User: The target is the polymerase nucleotidyl transferase domain-containing protein from Candidatus Glassbacteria.

Target sequence: MDNRIKRVLAELKVKLTQQYGARLQGVYLFGSYARNEADEESDVDILVVLDRVESYSEAINRSSEAISEISLKYGLTISRVFSTDKQWREDPTLFFLNVREEAIPV

Starting minibinder: MKSYVEQIKELFLDIVGDKLSEELIEKVREVFEEYSDEEVEENVDELVEDLLEVIKENGSLSSEVIKEAKFILYFVSSEVLNQ

In silico complex, binder last:
């Protein structure tokens, strides 16, 4: 994993921890960067696991400024998905099955 | 009282509807109308793929918004189907 991506992930972890506090159960890299298949146009795909998601819009909005700042700083598109711990562990869709298979803890 | 399909549609549109044109919202509703609760329970991935194809083809939406719509669809489907 190249040094720029390592720095992006480190900064993401710090900011997401600050934004969500005790709600944050984990942060995982998935997608093309996790599969070592990324190119310059690839998004940095992260899964943000929270103990609960009462409003998906609130979860998005809470981190939007931090995500935009990191994205601009490094010239990368960062995409985030939120899930509950139950969804992360148990959701049977191909999306979550694939994410669980390739995910790298951040 | 509400079907699974109706619940997923309502939750999805509550979150992203303000980013979609009225024309695109109607096309989204048309996709949901083609699914029964049984089909959604068995084929969430197919529902999501069908909805994303409509959104990609009929909007000038950014790739970020399209990817966010995908993530929201999986979140709300899980909330309705896999509580």
């Amino acid at each position: 994993m190249d040094n720029r991506i390592k720095r992006v992930l480190a900064e993401l972890k710090v900011k997401l921890t600050q934004q969500y506090g005790a709600r944050l159960q984990g942060v995982y890299l998935f997608g093309s960067y996790a599969r070592n298949e990324a190119d310059e146009e690839s998004d940095v795909d992260i899964l943000v696991v929270l103990d609960r998601v009462e409003s998906y819009s609130e979860a998005i909005n809470r981190s939007s400024e931090a995500i935009s700042e990191i994205s601009l700083k490094y010239g990368l598109t960062i995409s985030r998905v939120f899930s509950t711990d139950k969804q992360w562990r148990e959701d049977p869709t191909l999306f979550f099955l694939n994410v669980r298979e390739e995910a790298i803890p951040v | 009282m509400k079907s699974y399909v109706e619940q997923i549609k309502e939750l999805f549109l509550d979150i992203v509807g303000d980013k979609l044109s009225e024309e695109l919202i109607e096309k989204v509703r048309e996709v949901f109308e083609e699914y029964s609760d049984e089909e959604v329970e068995e084929n969430v991935d197919e529902l999501v793929e069908d909805l994303l194809e409509v959104i990609k083809e009929n909007g000038s939406l950014s790739s970020e918004v399209i990817k966010e719509a995908k993530f929201i669809l999986y979140f709300v489907s899980s909330e309705v189907l896999n509580q």

All structures and outcomes discussed here come from computed predictions, not from measurements of binding.

What does K9R+N43D+E64S+F71Y do to the starting binder?

Advisor: Of these binder residues, only Phe71 has steady contacts, packing against the target's Phe30, Ser79, Arg80, Val81 and Phe95. The variant is predicted to boost binding and becomes the working design. Tyr71 keeps that packing and adds a hydrogen bond to target Asp45, while Ser64 grazes target Thr77 and binder Val44 leaves target Thr93. The new hydroxyl plausibly helps, though no mutation is tested alone.

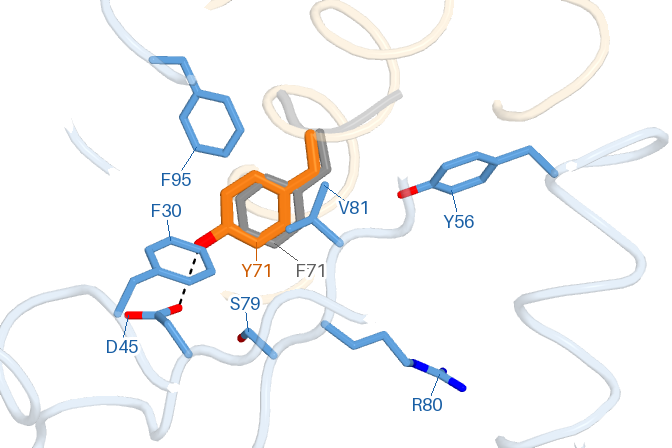
F71Y is shown with the old side chain gray, the new one orange, and target residues including Phe30, Asp45 and Phe95 blue. These views use one predicted model apiece and draw its polar contacts as dashes; the text counts only contacts that most of the models share.

User: What about D45N+S78D?

Advisor: Binder Asp45 rests against target Leu94, and Ser78 hydrogen-bonds to target Gln87 and Asp91. This pair is predicted to diminish binding sharply. No reliable bound arrangement emerges, so the new contacts are unknown. Asp78 might repel target Asp91, but the other mutation could also matter.

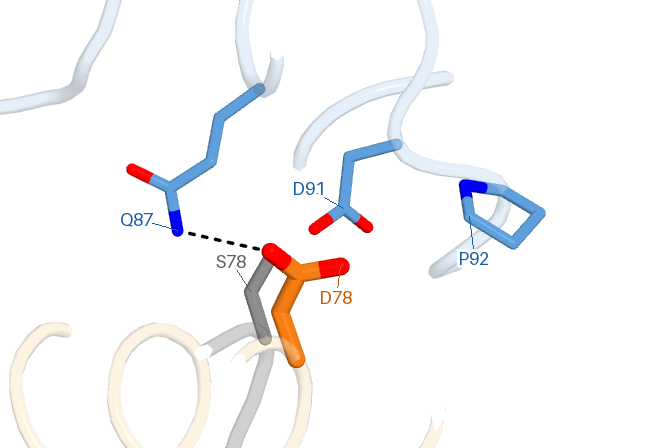
S78D is shown beside target Gln87, Asp91 and Pro92.

User: How does E68L+Y71A fare?

Advisor: Binder Glu68 only brushes target Ile60, whereas Tyr71 packs into the patch around target Phe30 and bonds to target Asp45. Replacing both is predicted to greatly diminish binding. Leu68 skims target Tyr56 and Ile60, and Ala71 reaches only target Val81. Losing the ring probably costs most, since a methyl group cannot fill its space.

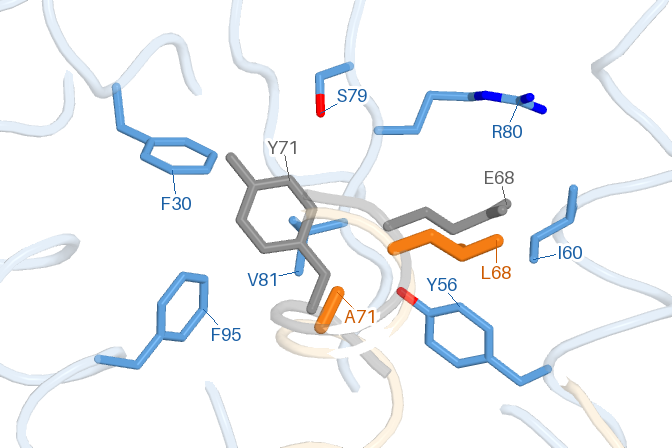
Y71A and E68L appear with target residues including Phe30, Tyr56, Ile60 and Val81.

User: And E68A alone?

Advisor: Binder Glu68 has just that light contact with target Ile60, yet the mutation is predicted to diminish binding. Ala68 makes no lasting contact, and binder Val44 returns to target Thr93. These small changes do not clearly explain the result, but they caution against blaming the previous loss entirely on position 71.

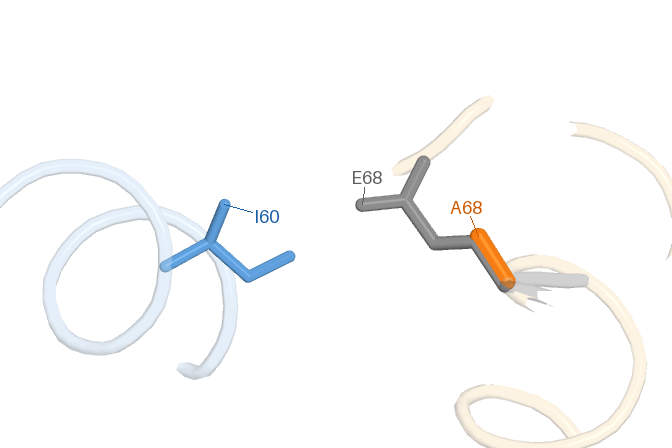
E68A is shown near target Ile60.

User: What happens with I15Y+E79Y?

Advisor: Binder Ile15, in helix 1, lies against target Tyr56, and Glu79, in helix 5, hydrogen-bonds to target Gln87. The two tyrosines are predicted to diminish binding. Tyr15 still meets Tyr56, but Tyr79 hardly reaches Gln87. The lost hydrogen bond is a plausible cause, with the added bulk bringing no new partners.

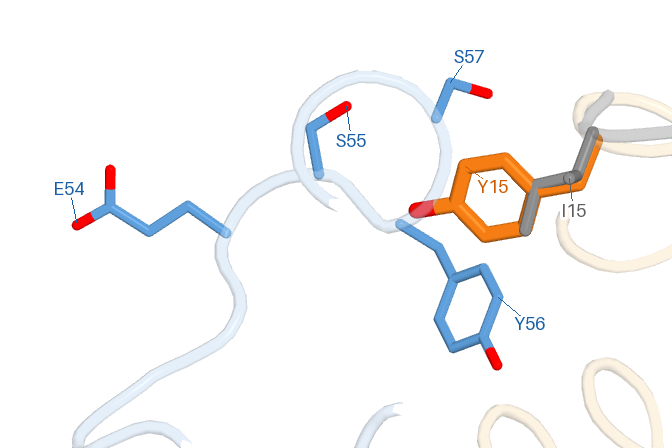
I15Y is shown with target Glu54, Ser55, Tyr56 and Ser57.

User: What does E39D do?

Advisor: Glu39 sits in binder helix 3 without a steady target contact. Predicted binding is essentially unchanged, so the working design keeps glutamate. Asp39 also has no target partner, which probably explains why shortening the side chain matters little.

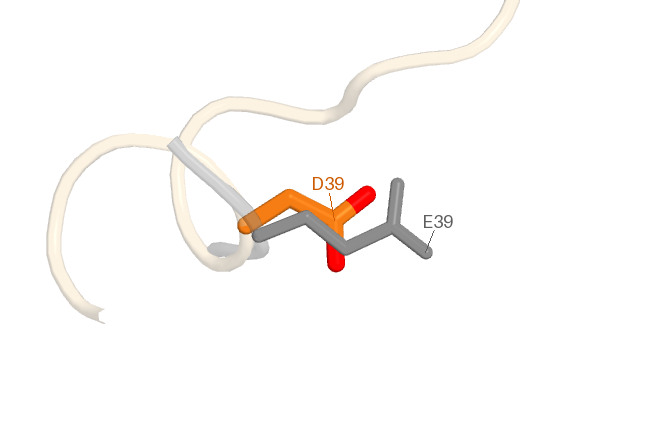
E39D is shown with no target residue close enough to draw.

User: How about V28I+I72P?

Advisor: Binder Val28, in helix 2, is off the interface, while Ile72, in helix 5, packs against target Tyr56. Together the mutations are predicted to boost binding, and both enter the working design. Ile28 stays off the target and Pro72 still meets Tyr56. Target Thr93 now packs with binder Asp45 instead of Tyr74, and binder Glu79 loses its bond to target Gln87. Proline usually strains a helix, so a subtle reshaping may be involved, as may better internal packing from Ile28.

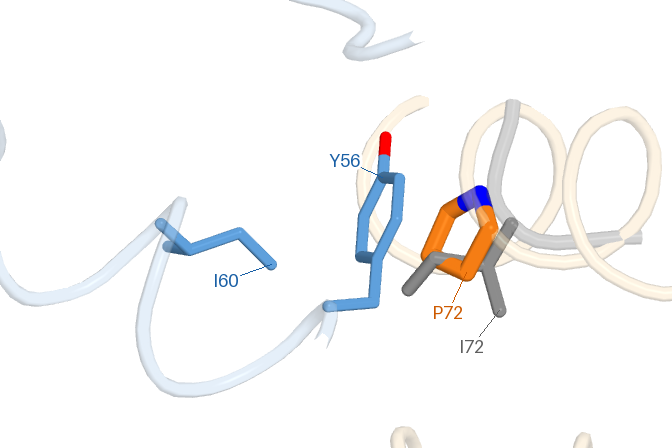
I72P is shown beside target Tyr56 and Ile60.

User: What follows from S64K+Y71F?

Advisor: Binder Ser64 lightly touches target Thr77, and Tyr71 combines ring packing with its bond to target Asp45. The variant is predicted to diminish binding severely, and its placement on the target is uncertain. Phenylalanine lacks the bonding hydroxyl, but the starting binder docks with Phe71, so Lys64 or the changed surroundings may share the blame.

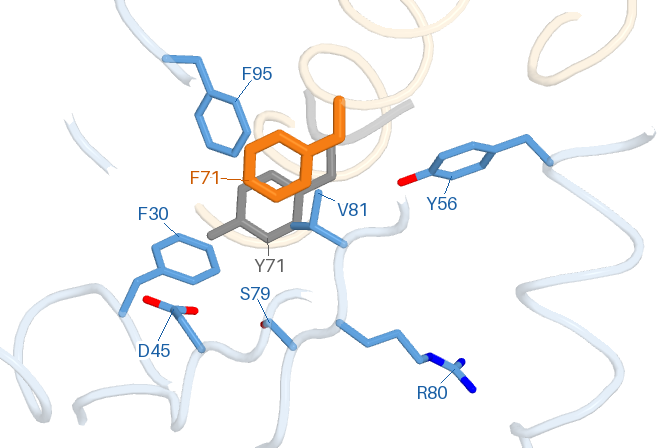
Y71F appears among target residues including Phe30, Asp45 and Phe95.

User: And Y74M+S78Q?

Advisor: Binder Tyr74 leans on target Phe95, and Ser78 bonds to target Gln87 and Asp91. These mutations are predicted to diminish binding by a wide margin. Both new side chains merely graze target Thr93, and the binder shifts. Its Asp45 leaves target Thr93 and Leu94, while its Asp14 finds target Ser57 and its Glu68 finds target Ser79 and Arg80. Those gains apparently cannot replace the aromatic packing and serine's short-range hydrogen bonds.

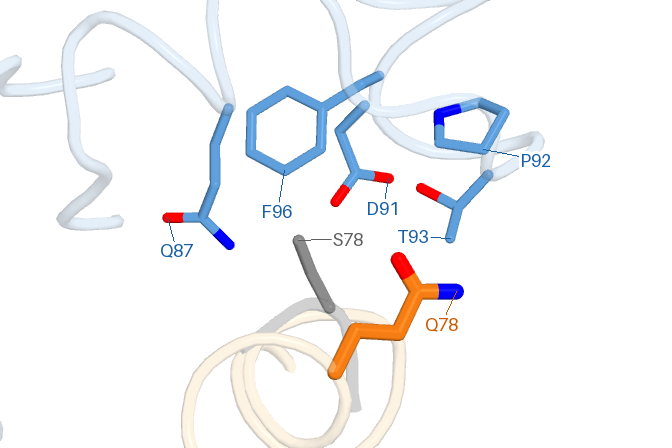
S78Q is shown with target residues including Gln87, Asp91 and Thr93.

User: What is the result of Y71V+S78E?

Advisor: Binder Tyr71 covers the patch around target Phe30, and Ser78 links target Gln87 and Asp91. Changing both is predicted to strongly diminish binding, leaving no dependable model of the complex. Valine probably underfills the ring's space, and glutamate may bring unwanted length and negative charge near Asp91.

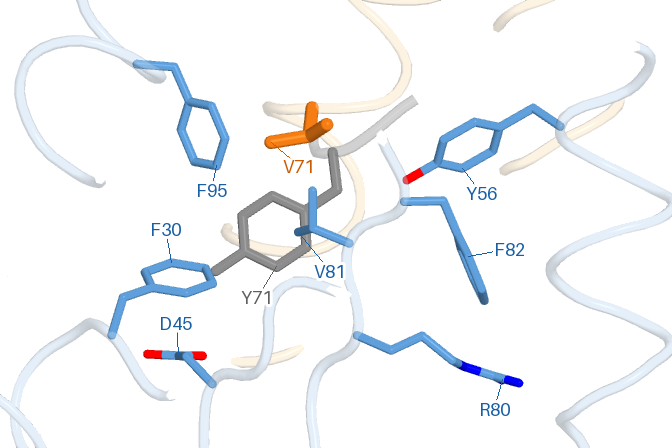
Y71V appears with target residues including Phe30, Val81 and Phe95.

User: How does I15K+P72F+Y74F+N82Q compare?

Advisor: Binder Ile15 and Pro72 both contact target Tyr56, Tyr74 contacts target Phe95, and Asn82 hydrogen-bonds to target Asp91. The combination is predicted to diminish binding greatly. Phe72, Phe74 and Gln82 keep those partners, but Lys15 gives up Tyr56 and only brushes target Ser57. Binder Val44 also replaces binder Asp45 against target Thr93. Reduced hydrophobic cover on Tyr56 may contribute, although the mutations cannot be separated.

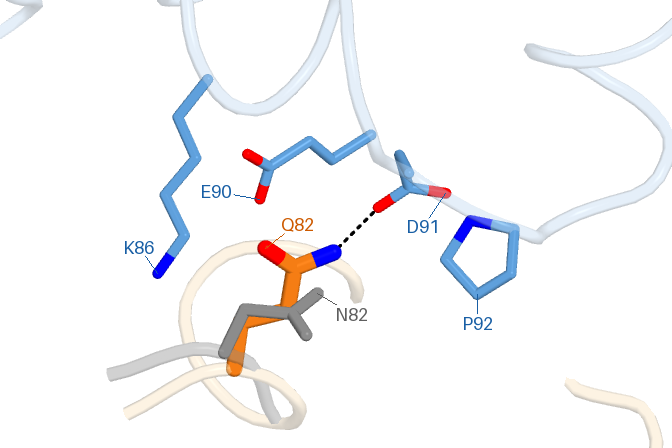
N82Q is shown near target Lys86, Glu90, Asp91 and Pro92.

User: What about E49R+E79L?

Advisor: Binder Glu49 has no steady target partner, and Glu79 now only skims target Thr84 and Gln87. Even so, the variant is predicted to diminish binding steeply. Arg49 stays off the target and Leu79 grazes Gln87. Packing is lost between binder Asp45 and target Thr93, and between binder Lys67 and target Asp43. The shift toward positive charge might matter, but the contacts do not fully explain so large a drop.

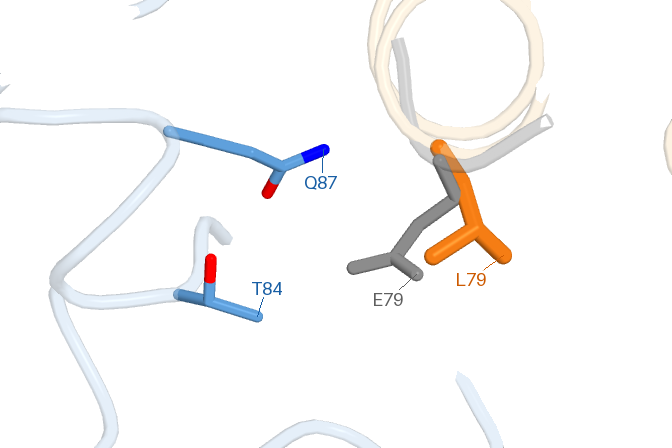
E79L is shown beside target Thr84 and Gln87.

User: What does M1S+V48I change?

Advisor: Neither Met1, at the binder's tip, nor Val48, in helix 4, consistently touches the target. The pair is predicted to boost binding and joins the working design. The new residues also lack target contacts, but binder Glu79 regains its hydrogen bond to target Gln87. An indirect effect on helix packing is possible, though neither mutation can take sole credit.

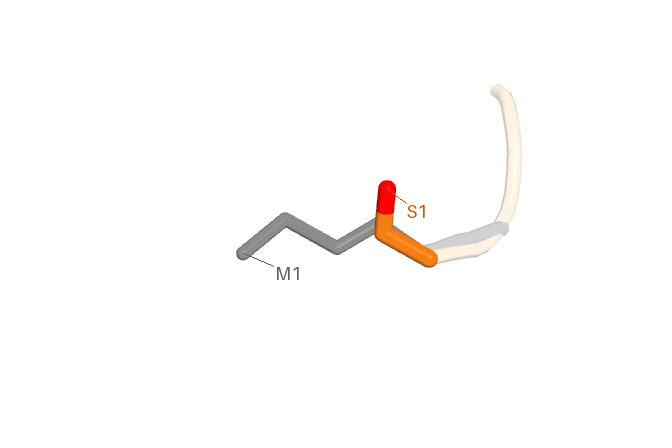
M1S is shown with no target residue within drawing range.

User: And L11K?

Advisor: Leu11, in binder helix 1, has no lasting target contact. The mutation leaves predicted binding about level and is not kept. Lys11 finds no partner either. Binder Phe75 gains packing against target Ser83 while Glu79 loses its bond to target Gln87, changes that may offset each other.

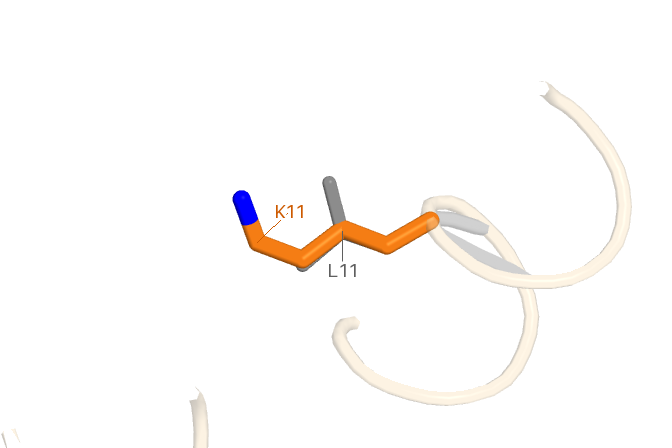
L11K is shown without target residues, as none lies close enough.

User: How does K70M turn out?

Advisor: In the working design, Lys70 of helix 5 makes no steady target contact. Methionine here is predicted to boost binding and is carried forward. Met70 does not engage the target itself, but neighboring Tyr71 picks up packing against target Phe95, a contact also seen in earlier designs. An uncharged, helix-friendly neighbor may help settle that ring.

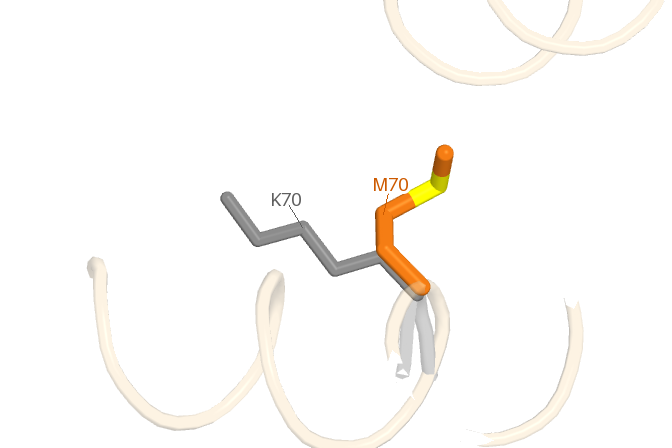
K70M appears with no target residue near enough to include.

User: What about E10D?

Advisor: Glu10, in binder helix 1, lies outside the interface. Binding is predicted to stay much the same, and the working design stands. Asp10 keeps the charge and likewise has no target partner, which fits the neutral outcome.

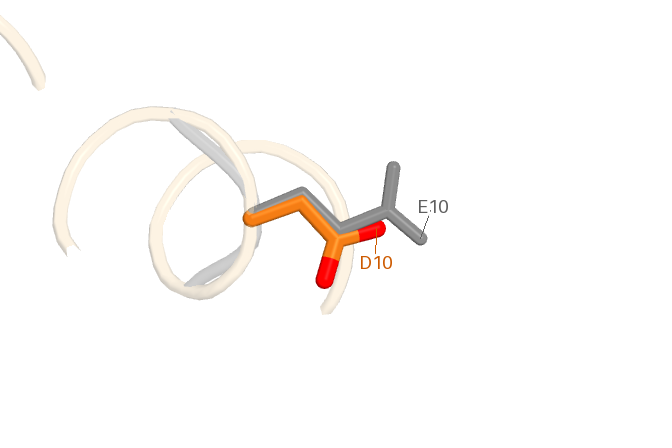
E10D is shown with no target residue close by.

User: What happens with K67Y+E79A?

Advisor: Binder Lys67 forms salt bridges with target Asp43 and Asp45, and Glu79 hydrogen-bonds to target Gln87. This variant is predicted to diminish binding drastically, with no trustworthy docked structure. Tyrosine cannot supply the positive charge, nor alanine the side-chain hydrogen bond, so either loss or both could be responsible.

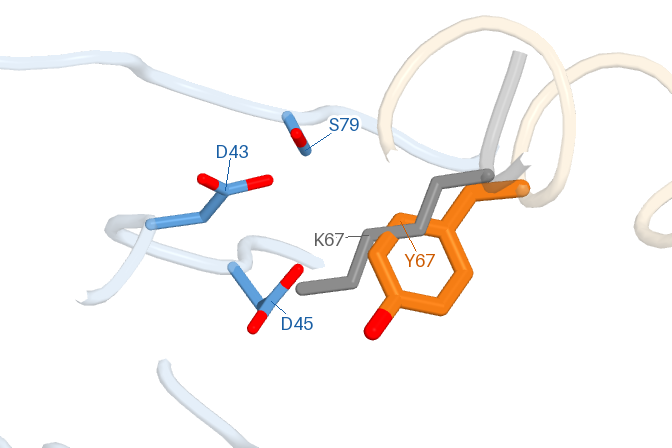
K67Y is laid onto the earlier design's pose beside target Asp43, Asp45 and Ser79.

User: Which design comes out best overall?

Advisor: It is the working design carrying M1S+K9R+V28I+N43D+V48I+E64S+K70M+F71Y+I72P. Together these mutations are predicted to boost binding greatly over the start, and the interface is modelled with confidence.

Final sequence: SKSYVEQIRELFLDIVGDKLSEELIEKIREVFEEYSDEEVEEDVDELIEDLLEVIKENGSLSSSVIKEAMYPLYFVSSEVLNQ

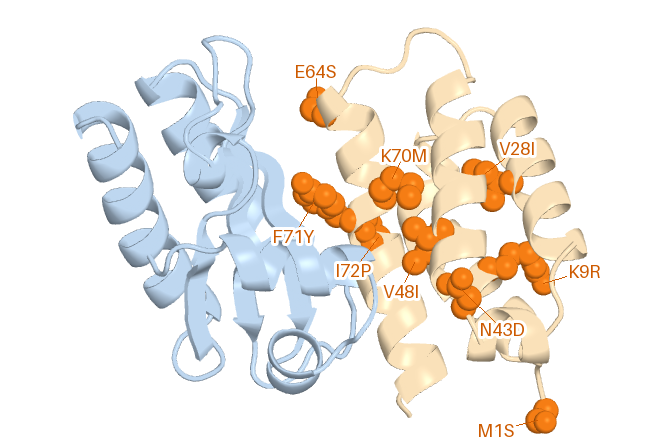
The final complex shows the target in pale blue and the binder in pale orange, with side chains that differ from the start as orange spheres.

User: What does this target want from a binder?

Advisor: The predictions favor an interface carried mainly by binder helix 5. Position 71 suits tyrosine, whose ring covers target Phe30, Val81 and Phe95 while its hydroxyl reaches target Asp45. Aromatic Tyr74 adds packing on Phe95, and Phe75, never varied, meets target Val53, Tyr56 and Gln87. Nonpolar Ile15 and Pro72 also rest against target Tyr56.

Around that core, the favored binder has positive Lys67 facing target Asp43 and Asp45, small polar Ser78 between target Gln87 and Asp91, and Glu79 bonding to Gln87. From helix 4, binder Asp45 holds the backbone of target Leu94.

The predictions argue against alanine at binder position 68, small residues at 71, larger or acidic ones at 78, and replacing Ile15, Lys67 or Glu79, although all but the first rest on combined mutations. They also favor exploring positions just outside the interface, where Met70 helps without a steady target contact of its own.